# An antibody Fv against a TonB C-terminal domain-containing protein

The starting design is an antibody Fv, with a heavy chain (HC) and a light chain (LC), lying across loops, a strand and a helix of a TonB C-terminal domain-containing protein from Rhodanobacteraceae. Nothing here is measured: the structures are computed, and every judgment of binding is drawn from them.

Target sequence: MQASRVFRPLLLSALVLAAPAWAQNLRKVDPEHLPQYWVMIKQSVDVDIPNSGVNLDKPGCAAISYTIGTDGVPRDLKIEKVVPPGDLGQVALSAVKNFRYGPTLANRINEPVRTYYVVPFNAPPGPDGQRQVMAPCRLTGYGTP

Starting design: VH: QVQLTESGPGLVAPSQSLSITCTVSGFSDKFNRDHWVRQPPGKGLEWLVVITSSGSTAYNSALKSRLSISKDNSKSQVFLKMNSLQTDDTAMYYCARTFLNHYWGQGTTLTVSS VL: DIELTQSPATLSVTPGDSVSLSCRASQSVKRYLHWYQQKSHESPRLLIKYASILDSGIPSRFSGSGSGTDFTLSINSVETEDFGMYFCQQSRDLKLTFGGGTKLEIK

Co-folded model of the target and the binder:
């Protein structure tokens, strides 16, 4: 019965054991709902500034998407939006890579999630100023009630 | 534009305490750092203390026992307190806001004299 | 602490000359090095941020270069308003440190 020996589909089981890599079913969670899974415990102090320095002094935003791994570390970071065009995206990317997260009590399995963060720059004071500056960088496809 | 304005007592007797206020107006970044820096007459700049947007602080180790920093976000104010003033604390006191862009106030003079 | 050493201590020049000021860090500050001008009884005025980026409103005769530990501020064709003190400042750490300054004075 050669098929059962081929069923050392331990290869198939190895494929199943690649379930962490199979976290391709990553839950997408917007920033409003992220605190149900992960809480930020450390923020960036450190950023990278490109030599060109384009639009660093302009009101603007950047949206950075990333996966929070089981260890609470951001990975697979991408610049999704930058308003206005320029170097604010790279600055935001470098800041977000230094974020660290701890799981909530309800997140007992340390479930990895895909999320994003909108970094405001040069926003007017008050809640309306920050909201207006951040609005162009809101992403769709992350909220699943 | 970001503007920083310091206000303080001007003249203080030795052994007294300094309280100075920095009022910040204009745009801000999420990761701002607010510093106090002083400059004695004819000398260089001396960093004193920082408070971050999250409320974390760091102090000049030589002065730490005499310094405190706090802030009131509702008034956009940052406060420096310095105890046990001596004549060599006479200086211009600046607040500064850093991160992506760097802003300085005009400074306020402190004279410590009997 | 990151120590910044500026040289020379004094530059005596005639308006129209071009000059370079040096700042050396005791350890790498990457590009977190900023240049300021300070005139008597005034607050520091930011000229160059992140080694080479001109601050808004600063004349193009100012330029900065360098990374890591060695940095240069250049003034092309010094004008009479440029005389005063020049400081470098690092922001690699939360604690800021400052160079001792270079005095630019009329010859």

Residues are numbered sequentially along each chain, with no antibody numbering scheme. Binder residues carry HC or LC, and unprefixed residues belong to the target.

In CDR-H1, HC F27 rests against P59 and N122 to P124, while HC S28 and HC D29 hydrogen-bond to the backbone of that stretch. HC F31 reaches Q43, A95 and F99. In CDR-H3, HC F99 meets V47, and HC L100 lies among L56, V91 and F121. The light chain follows the target loop from V45 to G53, where LC R31 and LC Y32 form hydrogen bonds and LC R92 makes a salt bridge with D46.

Each mutant is built on and compared with the template, the most favorable design up to that point.

## HC S54D

The predicted affinity conferred by HC S54D roughly equals that of the template. The serine, in CDR-H2, has no persistent partner, and the aspartate only grazes Q43. Some contacts of HC F27 and HC S28 with N122 to P124 lapse, with little apparent cost. The position seems too peripheral for the added charge to matter, and serine stays.

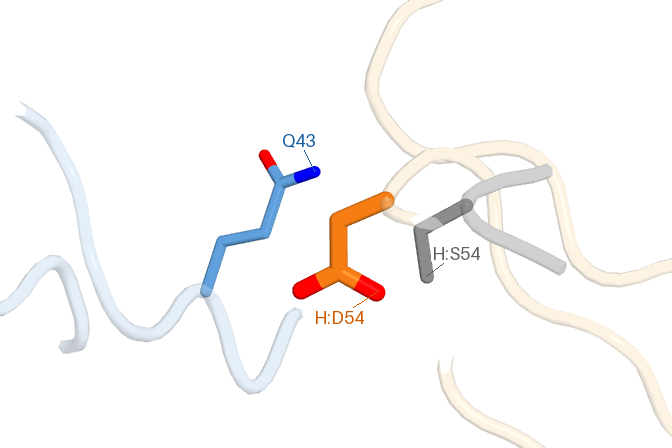
HC S54D beside target Q43, with the old side chain in gray, the new one in orange and target residues in blue. Here and below, any dashes link polar atoms that lie close in one sampled model; the text goes by what most predictions agree on, which may be fewer bonds.

## HC N101Y

HC N101Y is expected to weaken the complex greatly. The asparagine, in CDR-H3, lightly brushes L56, D57 and N122. The tyrosine mutant cannot be placed on the target with confidence, so its contacts offer no explanation. One possibility is that a bulky ring lacks room between these loops. The template is unchanged.

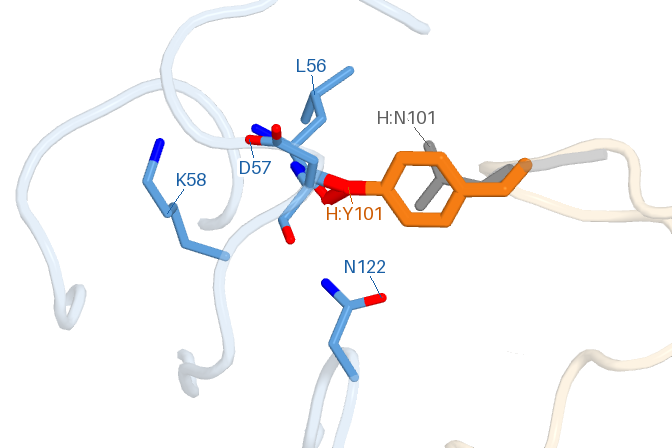
HC N101Y with target L56, D57, K58 and N122.

## HC K30M

With HC K30M, the binder may well hold the target more avidly. The lysine lies against Y117 and P120, whereas methionine makes light contact with Q43, V45, F99, Y117 and V119. Elsewhere, HC D29 trades its hydrogen bond to the N122 backbone for contact with F121, HC N101 settles against D57, and HC L100 leaves L56.

The surroundings of this CDR-H1 position are largely nonpolar. Methionine probably suits them because it keeps a long, flexible chain without the cost of partly burying a charge. This mutant becomes the template.

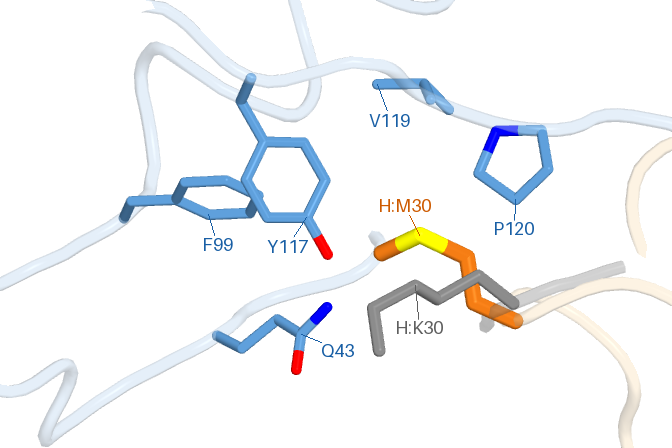
HC K30M among target Q43, F99, Y117, V119 and P120.

## HC S28T

HC S28T, placed in the template, leaves predicted binding about where it was. Serine pairs its backbone with that of A123, and threonine pairs with both N122 and A123. Because these are main-chain hydrogen bonds, either small side chain can plausibly support them. Serine is retained.

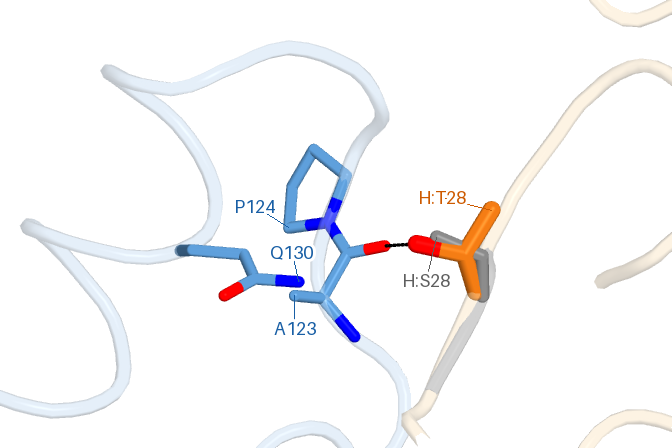
HC S28T near target A123, P124 and Q130.

## HC F27L + HC R33L + LC R92Y

Modelled affinity after HC F27L + HC R33L + LC R92Y stands far below that of the template. HC L27 keeps A123 and reaches Q130, but gives up the phenylalanine's contacts with P59, N122 and P124. HC L33 sits more firmly against V45 than the arginine does. LC Y92, in CDR-L3, finds no lasting partner, so the salt bridge from this position to D46 disappears.

The salt bridge between LC K30 and D48 also goes, as do the contacts of HC N101 with L56 and D57. Lost charge pairing along the acidic loop is a plausible cause, although no single substitution can be blamed. None is kept.

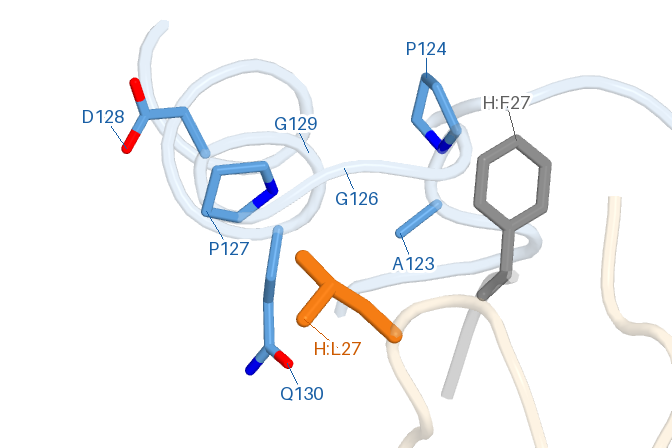
HC F27L, with the earlier binder superposed on the new pose, near target A123, P124 and G126 to Q130.

## HC F27H + HC D29Y + HC R33L

The computed affinity conferred by HC F27H + HC D29Y + HC R33L trails that of the template by a wide margin. The binder sits differently on the target. HC H27 leaves the patch around P59 and P124, HC Y29 leaves F121, and both merely skim Q130. HC L33 again lies against V45.

HC S28 loses its backbone bond to A123, HC N101 parts from D57, and LC K30 no longer pairs with D48. CDR-H1 appears to have slipped out of register, though the responsible substitution is not isolated. The template stands.

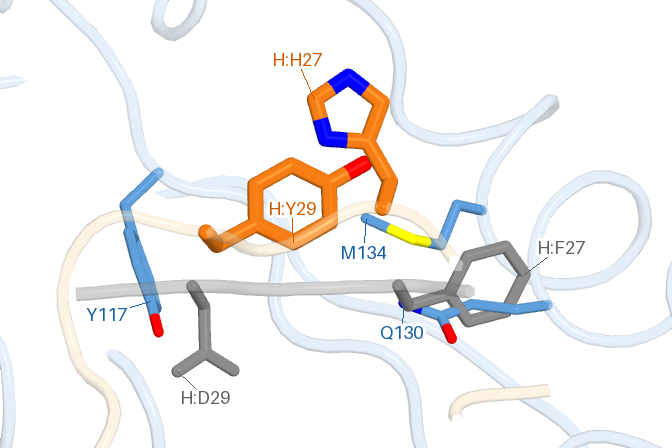
HC F27H and HC D29Y, with the earlier binder superposed on the new pose, alongside target Y117, Q130 and M134.

## HC D29S

HC D29S is expected to weaken the complex. Aspartate rests against F121, while serine makes only glancing contact with P120 and N122. The shorter side chain probably fills this space at the end of the strand less well. Aspartate remains in the template.

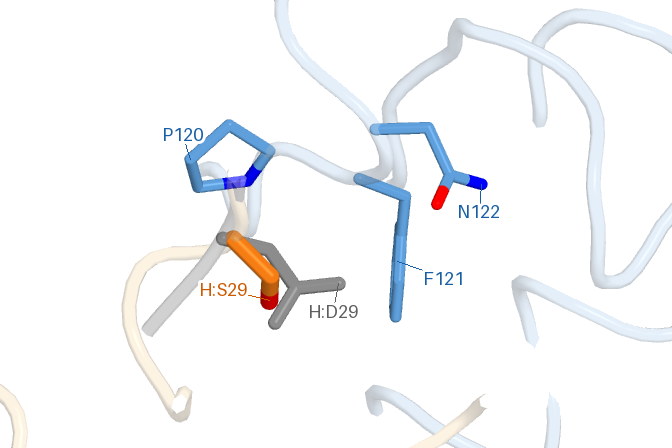
HC D29S beside target P120, F121 and N122.

## LC Y32K

With LC Y32K, the binder is predicted to grip the target more avidly. The tyrosine, in CDR-L1, hydrogen-bonds to D46 and the V47 backbone. Lysine preserves the backbone bond and forms a salt bridge with D46. An ammonium group can both donate hydrogen bonds and complement a carboxylate, which likely explains the gain.

The heavy chain adjusts too: HC D29 exchanges F121 for the N122 backbone, HC L100 regains L56, and contacts from HC F31 to V119 and HC N101 to D57 fade. The new template carries HC K30M + LC Y32K.

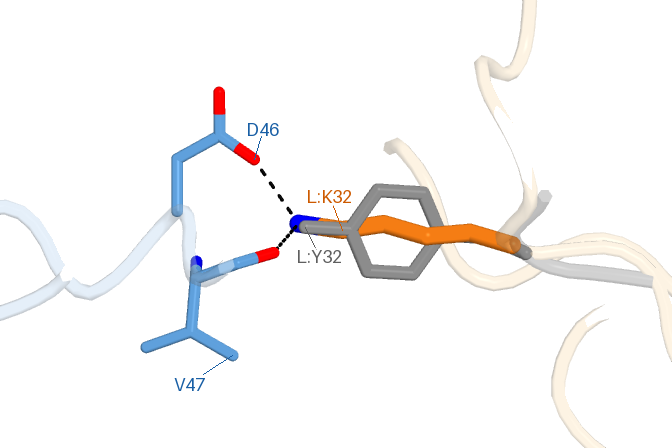
LC Y32K facing target D46 and V47.

## LC I53E

LC I53E shifts predicted binding unfavorably. The isoleucine, in CDR-L2, covers N51 and G53. Glutamate replaces this packing with a hydrogen bond to the G53 backbone. HC R33 gains a bond to the V45 backbone, but HC D29 loses its bond to N122 and HC L100 loses L56. The new hydrogen bonds may not repay the lost packing and the cost of stripping water from a carboxylate. Isoleucine stays.

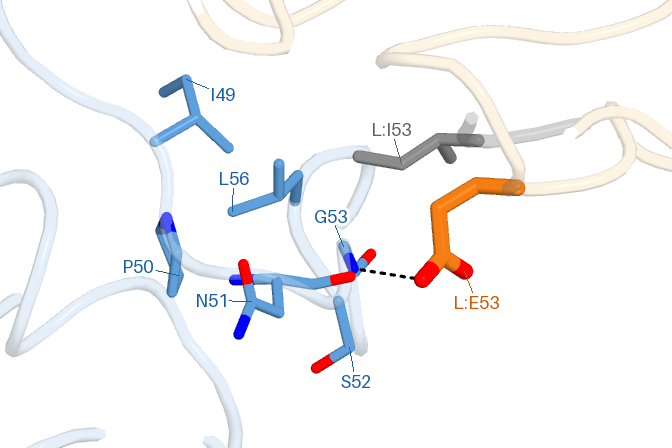
LC I53E against target I49 to G53 and L56.

## HC N101E

Computed affinity after HC N101E falls below that of the template. Here the asparagine hydrogen-bonds to the L56 backbone, whereas glutamate lies against D57. Contacts from HC L100 to L56 and from LC I53 to G53 also drop out. Like-charge repulsion from D57 may contribute. Taken with the tyrosine mutant, the result suggests that this position prefers a compact, neutral side chain, and asparagine is kept.

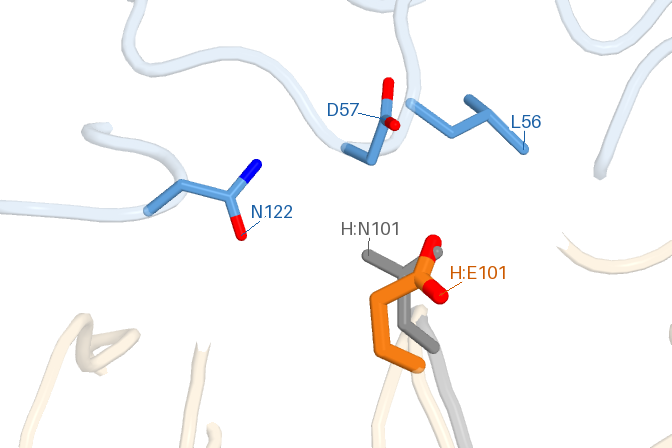
HC N101E with target L56, D57 and N122.

## HC F27D + HC L100G + LC Y50H

The predicted affinity conferred by HC F27D + HC L100G + LC Y50H falls far short of the template's. In the template, HC F27 covers P59 and N122 to P124, HC L100 meets L56, V91 and F121, and LC Y50 leans on I49. The mutant yields no reliable binding arrangement, so new contacts cannot be assigned. Removing nonpolar surface at separate parts of the interface probably costs too much, but the share of each substitution is unknown. All are discarded.

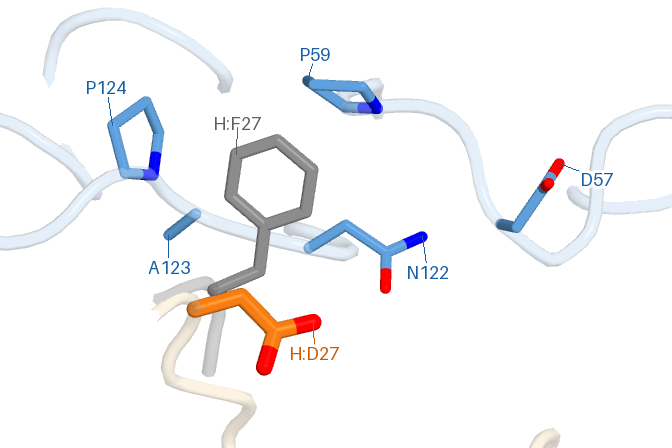
HC F27D, with the mutant superposed on the template's pose, near target D57, P59 and N122 to P124.

## HC D29N + HC N32D + HC R33K

HC D29N + HC N32D + HC R33K is expected to strengthen the complex. HC N29 keeps the aspartate's hydrogen bond to the N122 backbone, adds bonding to the N122 side chain and nestles against F121. HC position 32 has no consistent target contact before or after. HC K33 lies against V45, which the arginine only grazes. HC F99 also gains F121, while the backbone bond from HC S28 to N122 and the bond from HC N101 to L56 lapse.

Asparagine is similar in size to aspartate but can donate as well as accept hydrogen bonds, which may suit N122. The gain nevertheless belongs to the set as a whole, and all three substitutions enter the template.

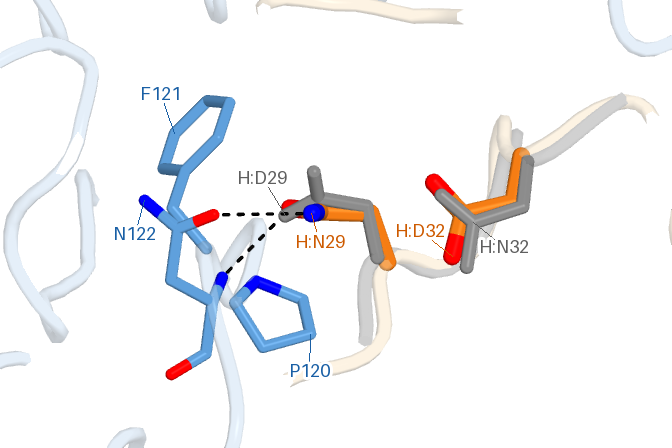
HC D29N and HC N32D, shown with target P120, F121 and N122.

## HC F27L

With HC F27L alone, the binder is predicted to hold the target much as before. Leucine keeps N122 and P124 and exchanges P59 for A123, while HC S28 recovers its backbone bond to N122. An aromatic ring thus seems dispensable here. This hints that the earlier mutant containing HC F27L suffered from its other substitutions, although its template differed. Phenylalanine is retained.

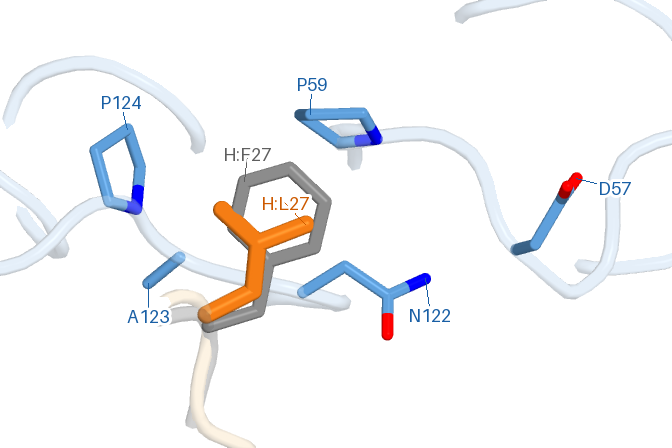
HC F27L beside target D57, P59 and N122 to P124.

## HC F27Y

HC F27Y, placed in the template, leaves modelled binding essentially where it was. Tyrosine preserves the contacts with P59, N122 and P124 and adds A123. Its hydroxyl makes no evident hydrogen bond, so the ring presumably does the same work as before. The template is unchanged.

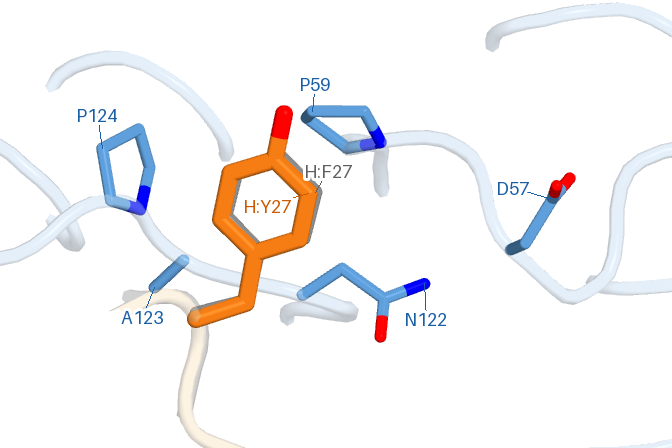
HC F27Y beside target D57, P59 and N122 to P124.

## The resulting design

The best design overall carries HC D29N + HC K30M + HC N32D + HC R33K + LC Y32K. Its interface is modelled with confidence, and it is predicted to bind far better than the starting design.

Final design: VH: QVQLTESGPGLVAPSQSLSITCTVSGFSNMFDKDHWVRQPPGKGLEWLVVITSSGSTAYNSALKSRLSISKDNSKSQVFLKMNSLQTDDTAMYYCARTFLNHYWGQGTTLTVSS VL: DIELTQSPATLSVTPGDSVSLSCRASQSVKRKLHWYQQKSHESPRLLIKYASILDSGIPSRFSGSGSGTDFTLSINSVETEDFGMYFCQQSRDLKLTFGGGTKLEIK

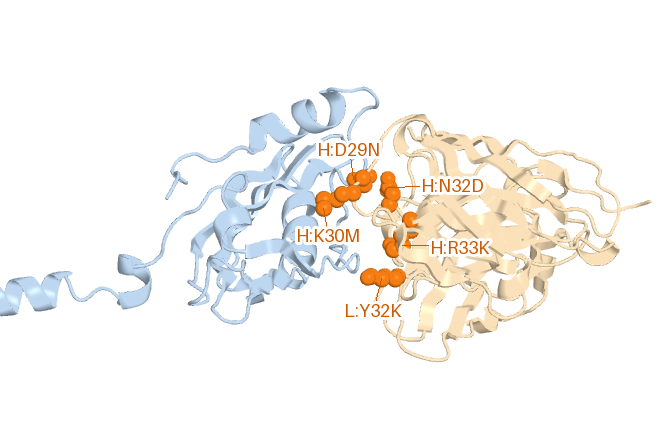
The whole final complex, with the target in pale blue, the binder in pale orange and side chains that differ from the start as orange spheres.

## What the target asks of a binder

Along the acidic loop, the predictions favor positive charge: LC K32 and LC R92 pair with D46, and LC K30 pairs with D48. Hydrogen bonds from LC K32 to the V47 backbone, and from LC R31 to the I49 backbone and N51, accompany these salt bridges.

On the nonpolar surfaces, the favored design places HC M30 against Y117, HC F31 against V45 and A95, HC F99 against V47 and F121, and HC L100 against V91 and F121. LC Y50 and LC I53 cover the loop from I49 to G53. Of these, only the methionine and isoleucine are supported by single substitutions.

Near N122, the models accept phenylalanine, tyrosine or leucine at HC 27, and serine or threonine at HC 28, where the backbone does the bonding. Asparagine at HC 29 is favored as part of a set with HC D32 and HC K33. HC 54 appears indifferent between serine and aspartate.

The predictions disfavor tyrosine or glutamate at HC 101, glutamate at LC 53 and serine at HC 29. They also count against combinations that break the salt bridges, dislodge CDR-H1 or remove several hydrophobic contacts at once.